Design review: a minibinder against a DUF3168 domain-containing protein

This site on a DUF3168 domain-containing protein poses a problem of mixed chemistry. Its strands set aromatic and aliphatic side chains beside acids, histidines and hydroxyls, and loops flank them. A binder has to cover the nonpolar surface while compensating the polar groups it takes out of water.

The target sequence is: MDPQQEIFTELRARLLRLFPNSVYDGALPDASTPYPFLYLGESTADDDANKSAVFGEVTQSVHVWMADVKKRGTLSSMMLDVKKVARAINRTKNFQWQVSGIHQTILPDKTTKTPLLHGVVEMTFSFS

The starting design, a helical minibinder of 63 residues, is: NDREADWIIIQYYYLEDRARFGRDVKEEVKEFREDFEEFVKENDPEKEYVEKIRKFIEEIESR

Here is the predicted structure of the unmutated complex.
Amino acid sequence: MDPQQEIFTELRARLLRLFPNSVYDGALPDASTPYPFLYLGESTADDDANKSAVFGEVTQSVHVWMADVKKRGTLSSMMLDVKKVARAINRTKNFQWQVSGIHQTILPDKTTKTPLLHGVVEMTFSFS
Amino acid sequence: NDREADWIIIQYYYLEDRARFGRDVKEEVKEFREDFEEFVKENDPEKEYVEKIRKFIEEIESR
Repeated sequence: MDPQQEIFTELRARLLRLFPNSVYDGALPDASTPYPFLYLGESTADDDANKSAVFGEVTQSVHVWMADVKKRGTLSSMMLDVKKVARAINRTKNFQWQVSGIHQTILPDKTTKTPLLHGVVEMTFSFS
Repeated sequence: NDREADWIIIQYYYLEDRARFGRDVKEEVKEFREDFEEFVKENDPEKEYVEKIRKFIEEIESR
């Protein structure tokens, strides 16, 4: 199976166990979707078939949306859980995995009357 | 109800993310522009955010 698909499927499954009914991917869910929710965003895969024991990397983003700017601590906790889940993935059916990098950002959004918190966890997974 | 206004911002970040990762979002942005301009008329959001999102829309449409 494609390593990009394998890590996506595993991450999604683990996140759904931790955040039941709150994890989405692909097209955006319906606008009535309750906050908070997680959205598995875009990913890229880079293969290096001509080198080392590491065969490539997959970068995958996870977005967390919250409707209450006062809940920054809750957002931070959810993002920490995402990172812990990602770091616990060490094997899928055809590949071994290691997180080689994580970048995280928290963005308050004040463009509407109901301010949002937007967390982004961008994770790089090395596979072999 | 402000739920639709919230969703405009979520749609922006969704499209920006897809564009940043190399997806062709021209058709989606064309549809989004209509919804976004209506949102601006109805909500009069901060000018700085409006300029940011319009710049994104123009950049995609110029590709």

All structures and binding outcomes here are computational estimates, and none has been measured. Each variant is made from the best design so far, the incumbent, and compared with it.

Binder Ile9, in the first helix, rests against target Asp109 and Thr111. With Ile9Asp, binding is expected to decrease relative to the incumbent. The variant has no reliable modelled pose, so the cause is uncertain, but it replaces a nonpolar contact with an acid near another acid.

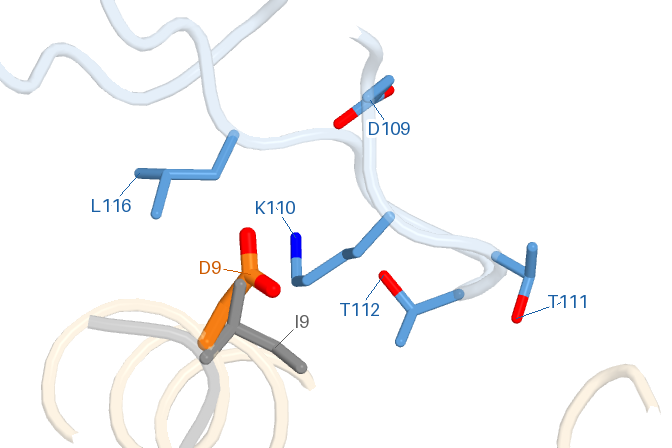
Ile9Asp near target Asp109, Thr111 and Leu116, with the old side chain gray, the new one orange and target residues blue. Here and below, any dashes link polar atoms that lie close in one sampled model; the text follows the consensus of the predictions, so the two can differ.

Ile9Asn puts a neutral amide at the same contact with target Asp109 and Thr111. It is predicted to hurt binding, and again no dependable pose emerges. Charge alone therefore seems insufficient to explain this position, and lost nonpolar packing would fit both results.

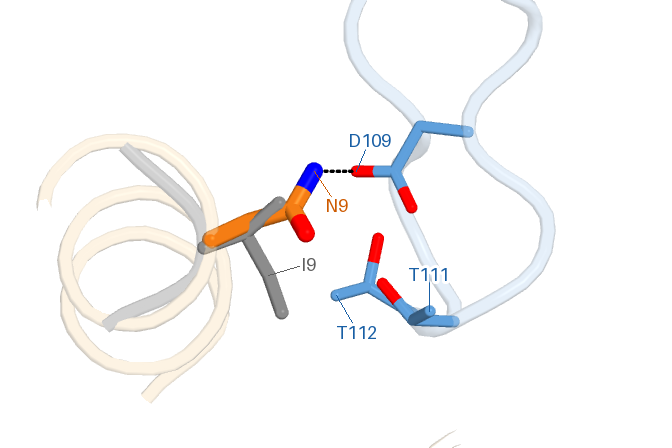
Ile9Asn with target Asp109, Thr111 and Thr112.

Trp7Gln replaces a binder ring that lies against target Pro29, Asp30, Ala31 and Phe37. Relative to the incumbent, it is predicted to favor complex formation strongly, and it is carried forward. Gln7 hydrogen bonds to the backbone of target Pro29 and still touches Asp30. Binder Arg3 also gains a hydrogen bond to the target Asp30 backbone, and binder Asp17 to target Ser61. A slim donor probably suits this loop better than a bulky indole and may let the helix settle differently.

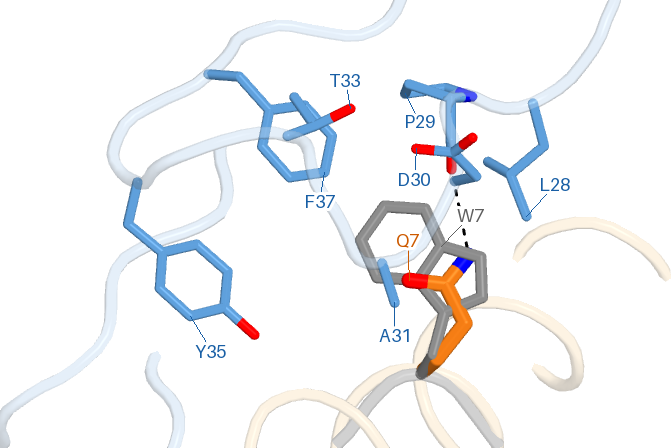
Trp7Gln with target Pro29, Asp30, Ala31 and Phe37.

Ile9Asp returns on the Gln7 background, where the isoleucine contacts target Asp109, Thr111 and Leu116. The prediction is that it greatly weakens binding. Asp9 only grazes target Trp65 and Leu116, and binder Gln7 loses its hold on target Pro29 and Asp30. Nonpolar packing here may help seat the neighboring part of the helix.

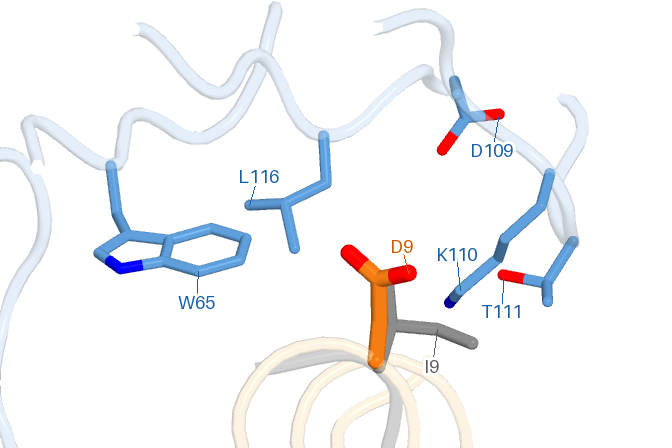
Ile9Asp with target Trp65, Asp109, Thr111 and Leu116.

Consider Phe21Leu, at a binder ring that spreads over target Glu42, Ser43, Thr44, Thr59, Ser61 and Glu122. It worsens predicted binding. Leucine reaches only Glu42, and binder Asp17 loses its hydrogen bond to that residue's backbone. A broad, flat ring seems to cover this polar surface better than a shorter branched chain.

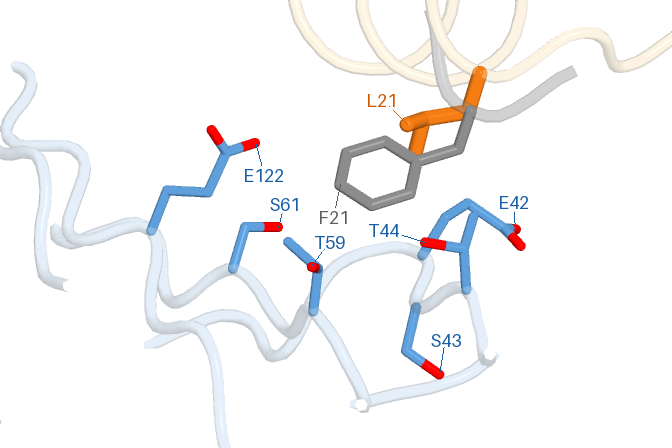
Phe21Leu with target Glu42, Ser43, Thr44, Thr59, Ser61 and Glu122.

Binder Asp6 hydrogen bonds to target Tyr35 and lies against both Tyr35 and Leu116. Grafting Asp6Ser onto the incumbent greatly loosens its modelled grip. Serine keeps only the Leu116 contact, and binder Ile10 parts from target Phe37. A new hydrogen bond from binder Asp2 to target Thr114 does not compensate. Serine probably lacks the reach and accepting strength that the carboxylate offers Tyr35.

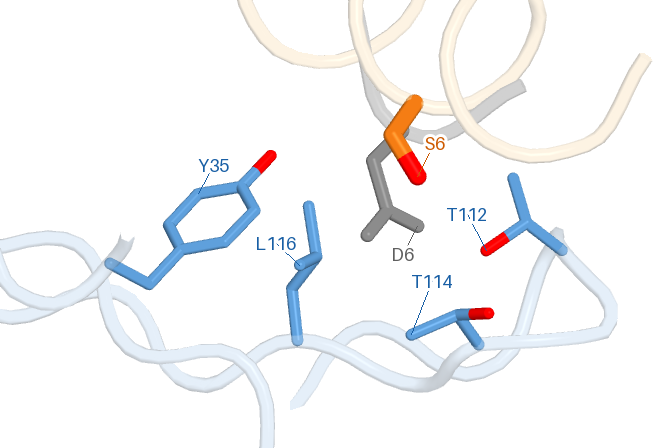
Asp6Ser with target Tyr35, Thr114 and Leu116.

Binder Asp17 hydrogen bonds to target Ser61, His63 and the Glu42 backbone. Once Asp17Glu lengthens it, binding is expected to increase, and this variant becomes the incumbent. Glu17 keeps those bonds and adds packing against Glu42. The extra methylene may let it reach its partners more comfortably, apparently outweighing its nearness to the like charge of target Glu122 and the loss of binder Arg20's salt bridge to that residue.

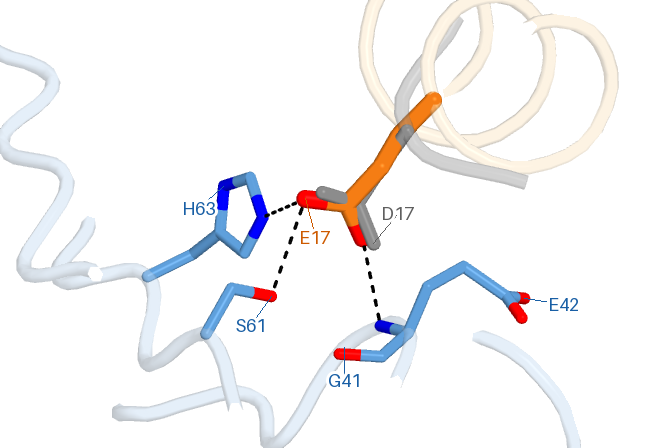
Asp17Glu with target Glu42, Ser61 and His63.

Asp44Asn removes a charge from a binder loop residue that has no persistent contact with the target. It makes no clear difference to predicted binding and is not kept. Asn44 is equally unengaged, and a new contact between binder Tyr49 and target Lys110 brings no evident benefit.

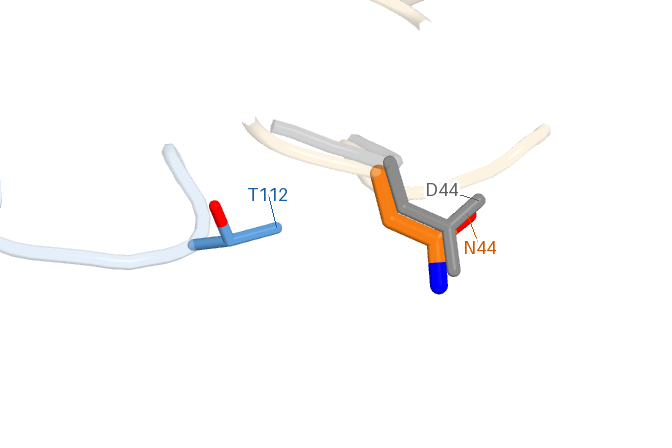
Asp44Asn with target Thr112.

Asp44Glu keeps the charge at this noncontacting position and lengthens the side chain. Relative to the incumbent, computed complex formation seems unaffected, so Asp44 stays. Although binder Asn1 now touches target Ala67, Glu44 finds no lasting partner, which probably explains the level result.

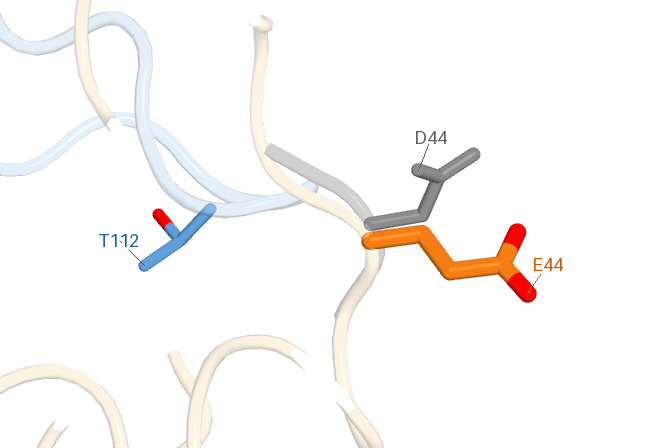
Asp44Glu with target Thr112.

Arg3Leu changes a binder residue that hydrogen bonds to the backbone of target Asp30, Ala31 and Thr33 and leans on Ala31 and Tyr35. The expectation is that it weakens binding. Leucine merely brushes Ala31, and binder Gln7 loses its contacts with target Pro29 and Asp30. Arginine likely fastens this end of the helix to the loop's carbonyls, which a hydrocarbon side chain cannot do.

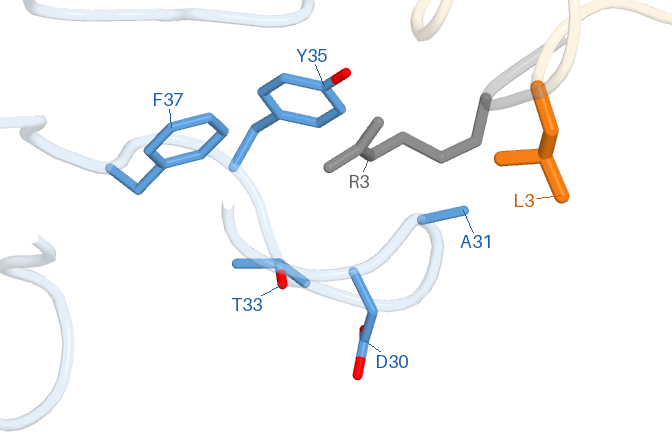
Arg3Leu with target Asp30, Ala31, Thr33 and Tyr35.

Consider Glu17Ile, which exchanges the binder carboxylate bonded to target Ser61, His63 and the Glu42 backbone for a branched hydrocarbon. Predicted binding is far worse. There is no trustworthy pose to inspect, but isoleucine cannot form the side-chain hydrogen bonds that aspartate and glutamate share here, and that is the likely cause.

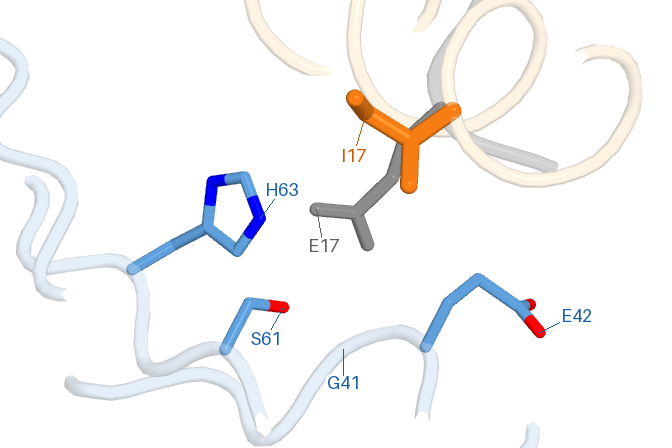
Glu17Ile laid onto the earlier design's pose, with target Glu42, Ser61 and His63.

Binder Asn1 has no stable target contact in the incumbent. Introducing Asn1Gln leaves the modelled grip about the same, and the mutation is not adopted. Gln1 touches target Ala67 and Thr114 and hydrogen bonds to the Pro115 backbone. These contacts do not explain the unchanged outcome, though a mobile chain end may gain little from them.

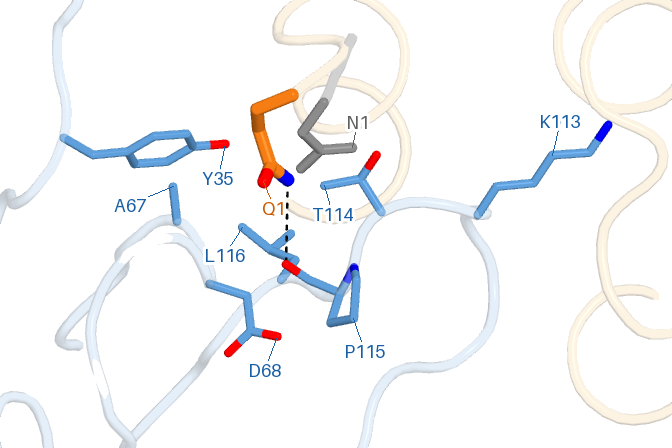
Asn1Gln with target Ala67, Thr114 and Pro115.

Binder Arg18 lies against target Glu42 and forms a salt bridge with it. With Arg18Gln, binding is expected to fall below the incumbent's. Glutamine still touches Glu42 and hydrogen bonds to it, and no other contacts change, which suggests that the positive charge itself contributes.

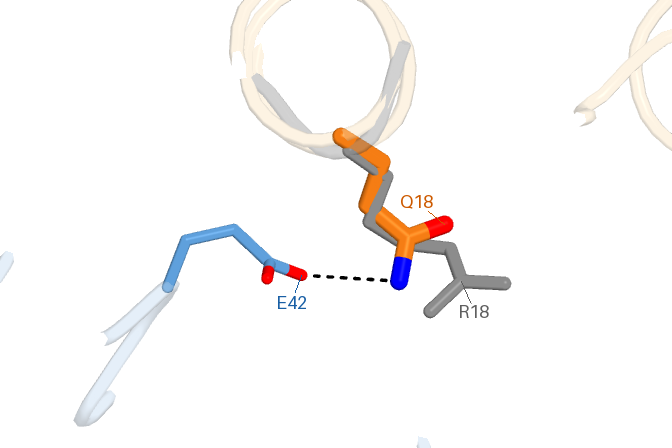
Arg18Gln with target Glu42.

Asp44Trp places a large aromatic group in the binder loop, where aspartate has no regular target partner. Predicted binding is essentially unchanged, and the incumbent stands. Tryptophan also makes no lasting contact, so this position appears indifferent to both size and charge.

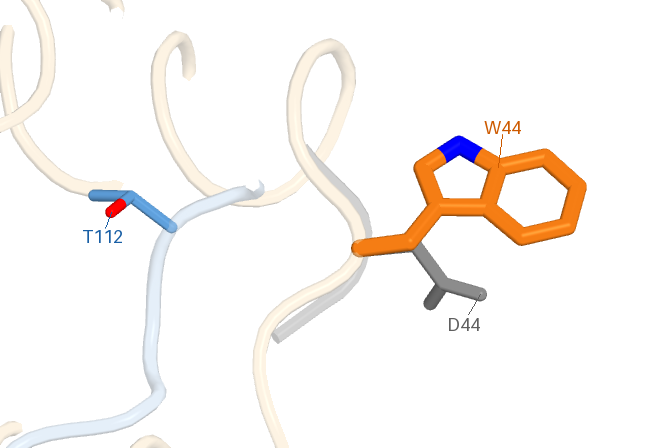
Asp44Trp with target Thr112.

Tyr13Leu replaces a binder ring nestled against target Trp65, Leu107 and His118. Relative to the incumbent, it is predicted to disfavor complex formation strongly. Leucine retains only Trp65, and binder Glu17 now sits near the like charge of target Glu42. The patch probably needs the length and flat face of the tyrosine, although this variant cannot separate the ring's role from the hydroxyl's.

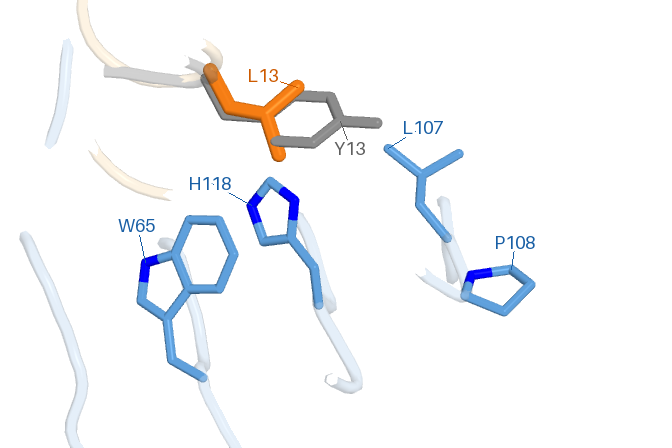
Tyr13Leu with target Trp65, Leu107 and His118.

Tyr49Ala trims a residue in the binder's third helix that hydrogen bonds to target Asp109. The prediction is that it strengthens binding, and it is kept. Ala49 sits against target Thr111, whose backbone now hydrogen bonds to that of binder Glu46. Binder Tyr13 leaves target Leu107 and hydrogen bonds to Asp109, and binder Ile9 regains its Asp109 contact. Removing bulk plausibly lets the target loop approach the binder more closely.

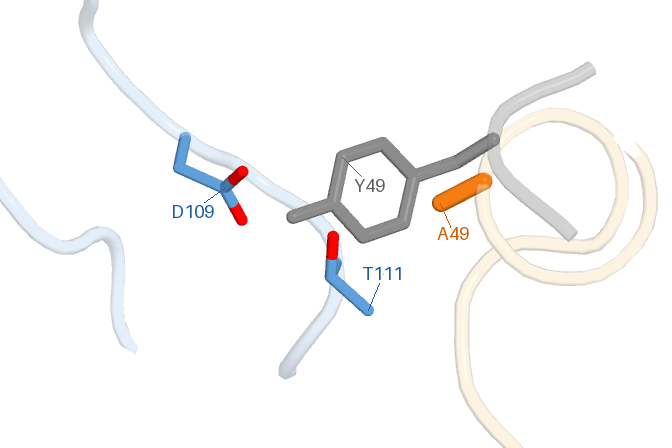
Tyr49Ala with target Asp109 and Thr111.

The best design overall carries Trp7Gln, Asp17Glu and Tyr49Ala. Its interface is modelled with confidence, and it is predicted to bind far better than the starting design.

Its sequence is: NDREADQIIIQYYYLEERARFGRDVKEEVKEFREDFEEFVKENDPEKEAVEKIRKFIEEIESR

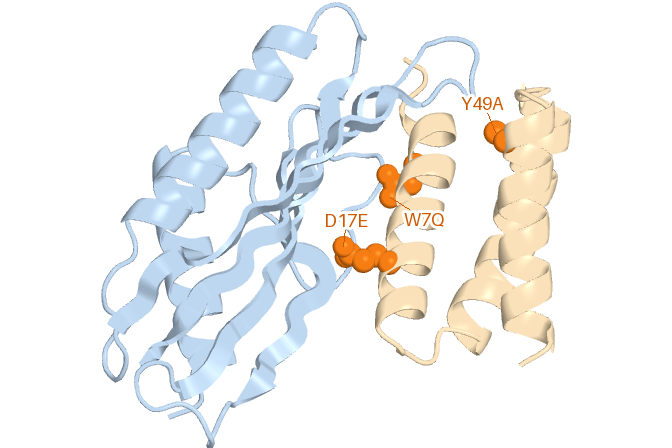
The whole final complex, with the target pale blue, the binder pale orange and the side chains changed by Trp7Gln, Asp17Glu and Tyr49Ala as orange spheres.

The predictions favor an interface carried mainly by the binder's first helix, with a nonpolar middle between polar anchors. Near its start, they favor donors to the backbone of the target loop from Pro29 to Thr33, supplied by binder Arg3 and Gln7, and an acceptor for target Tyr35, supplied by binder Asp6. In the middle, they favor aliphatic Ile9 beside target Thr111 and Leu116, and aromatic Tyr13 against target Trp65 and His118. Binder Ile10 and Tyr14 cover the neighboring surface around target Leu28, but no variant tests them.

Farther along, the predictions favor a long hydrogen-bonding acid at binder position 17 for target Ser61, His63 and the Glu42 backbone, a positive charge at 18 for the Glu42 side chain, and a broad ring at 21. A small residue at binder position 49 suits the target loop around Thr111, while the mutations tried at binder positions 1 and 44 offer no clear gain. On the binder, the predictions argue against small polar residues at 9, bulky rings at 7 and 49, hydrocarbons at 3 and 17, serine at 6, loss of the charge at 18, and leucine in place of the rings at 13 and 21.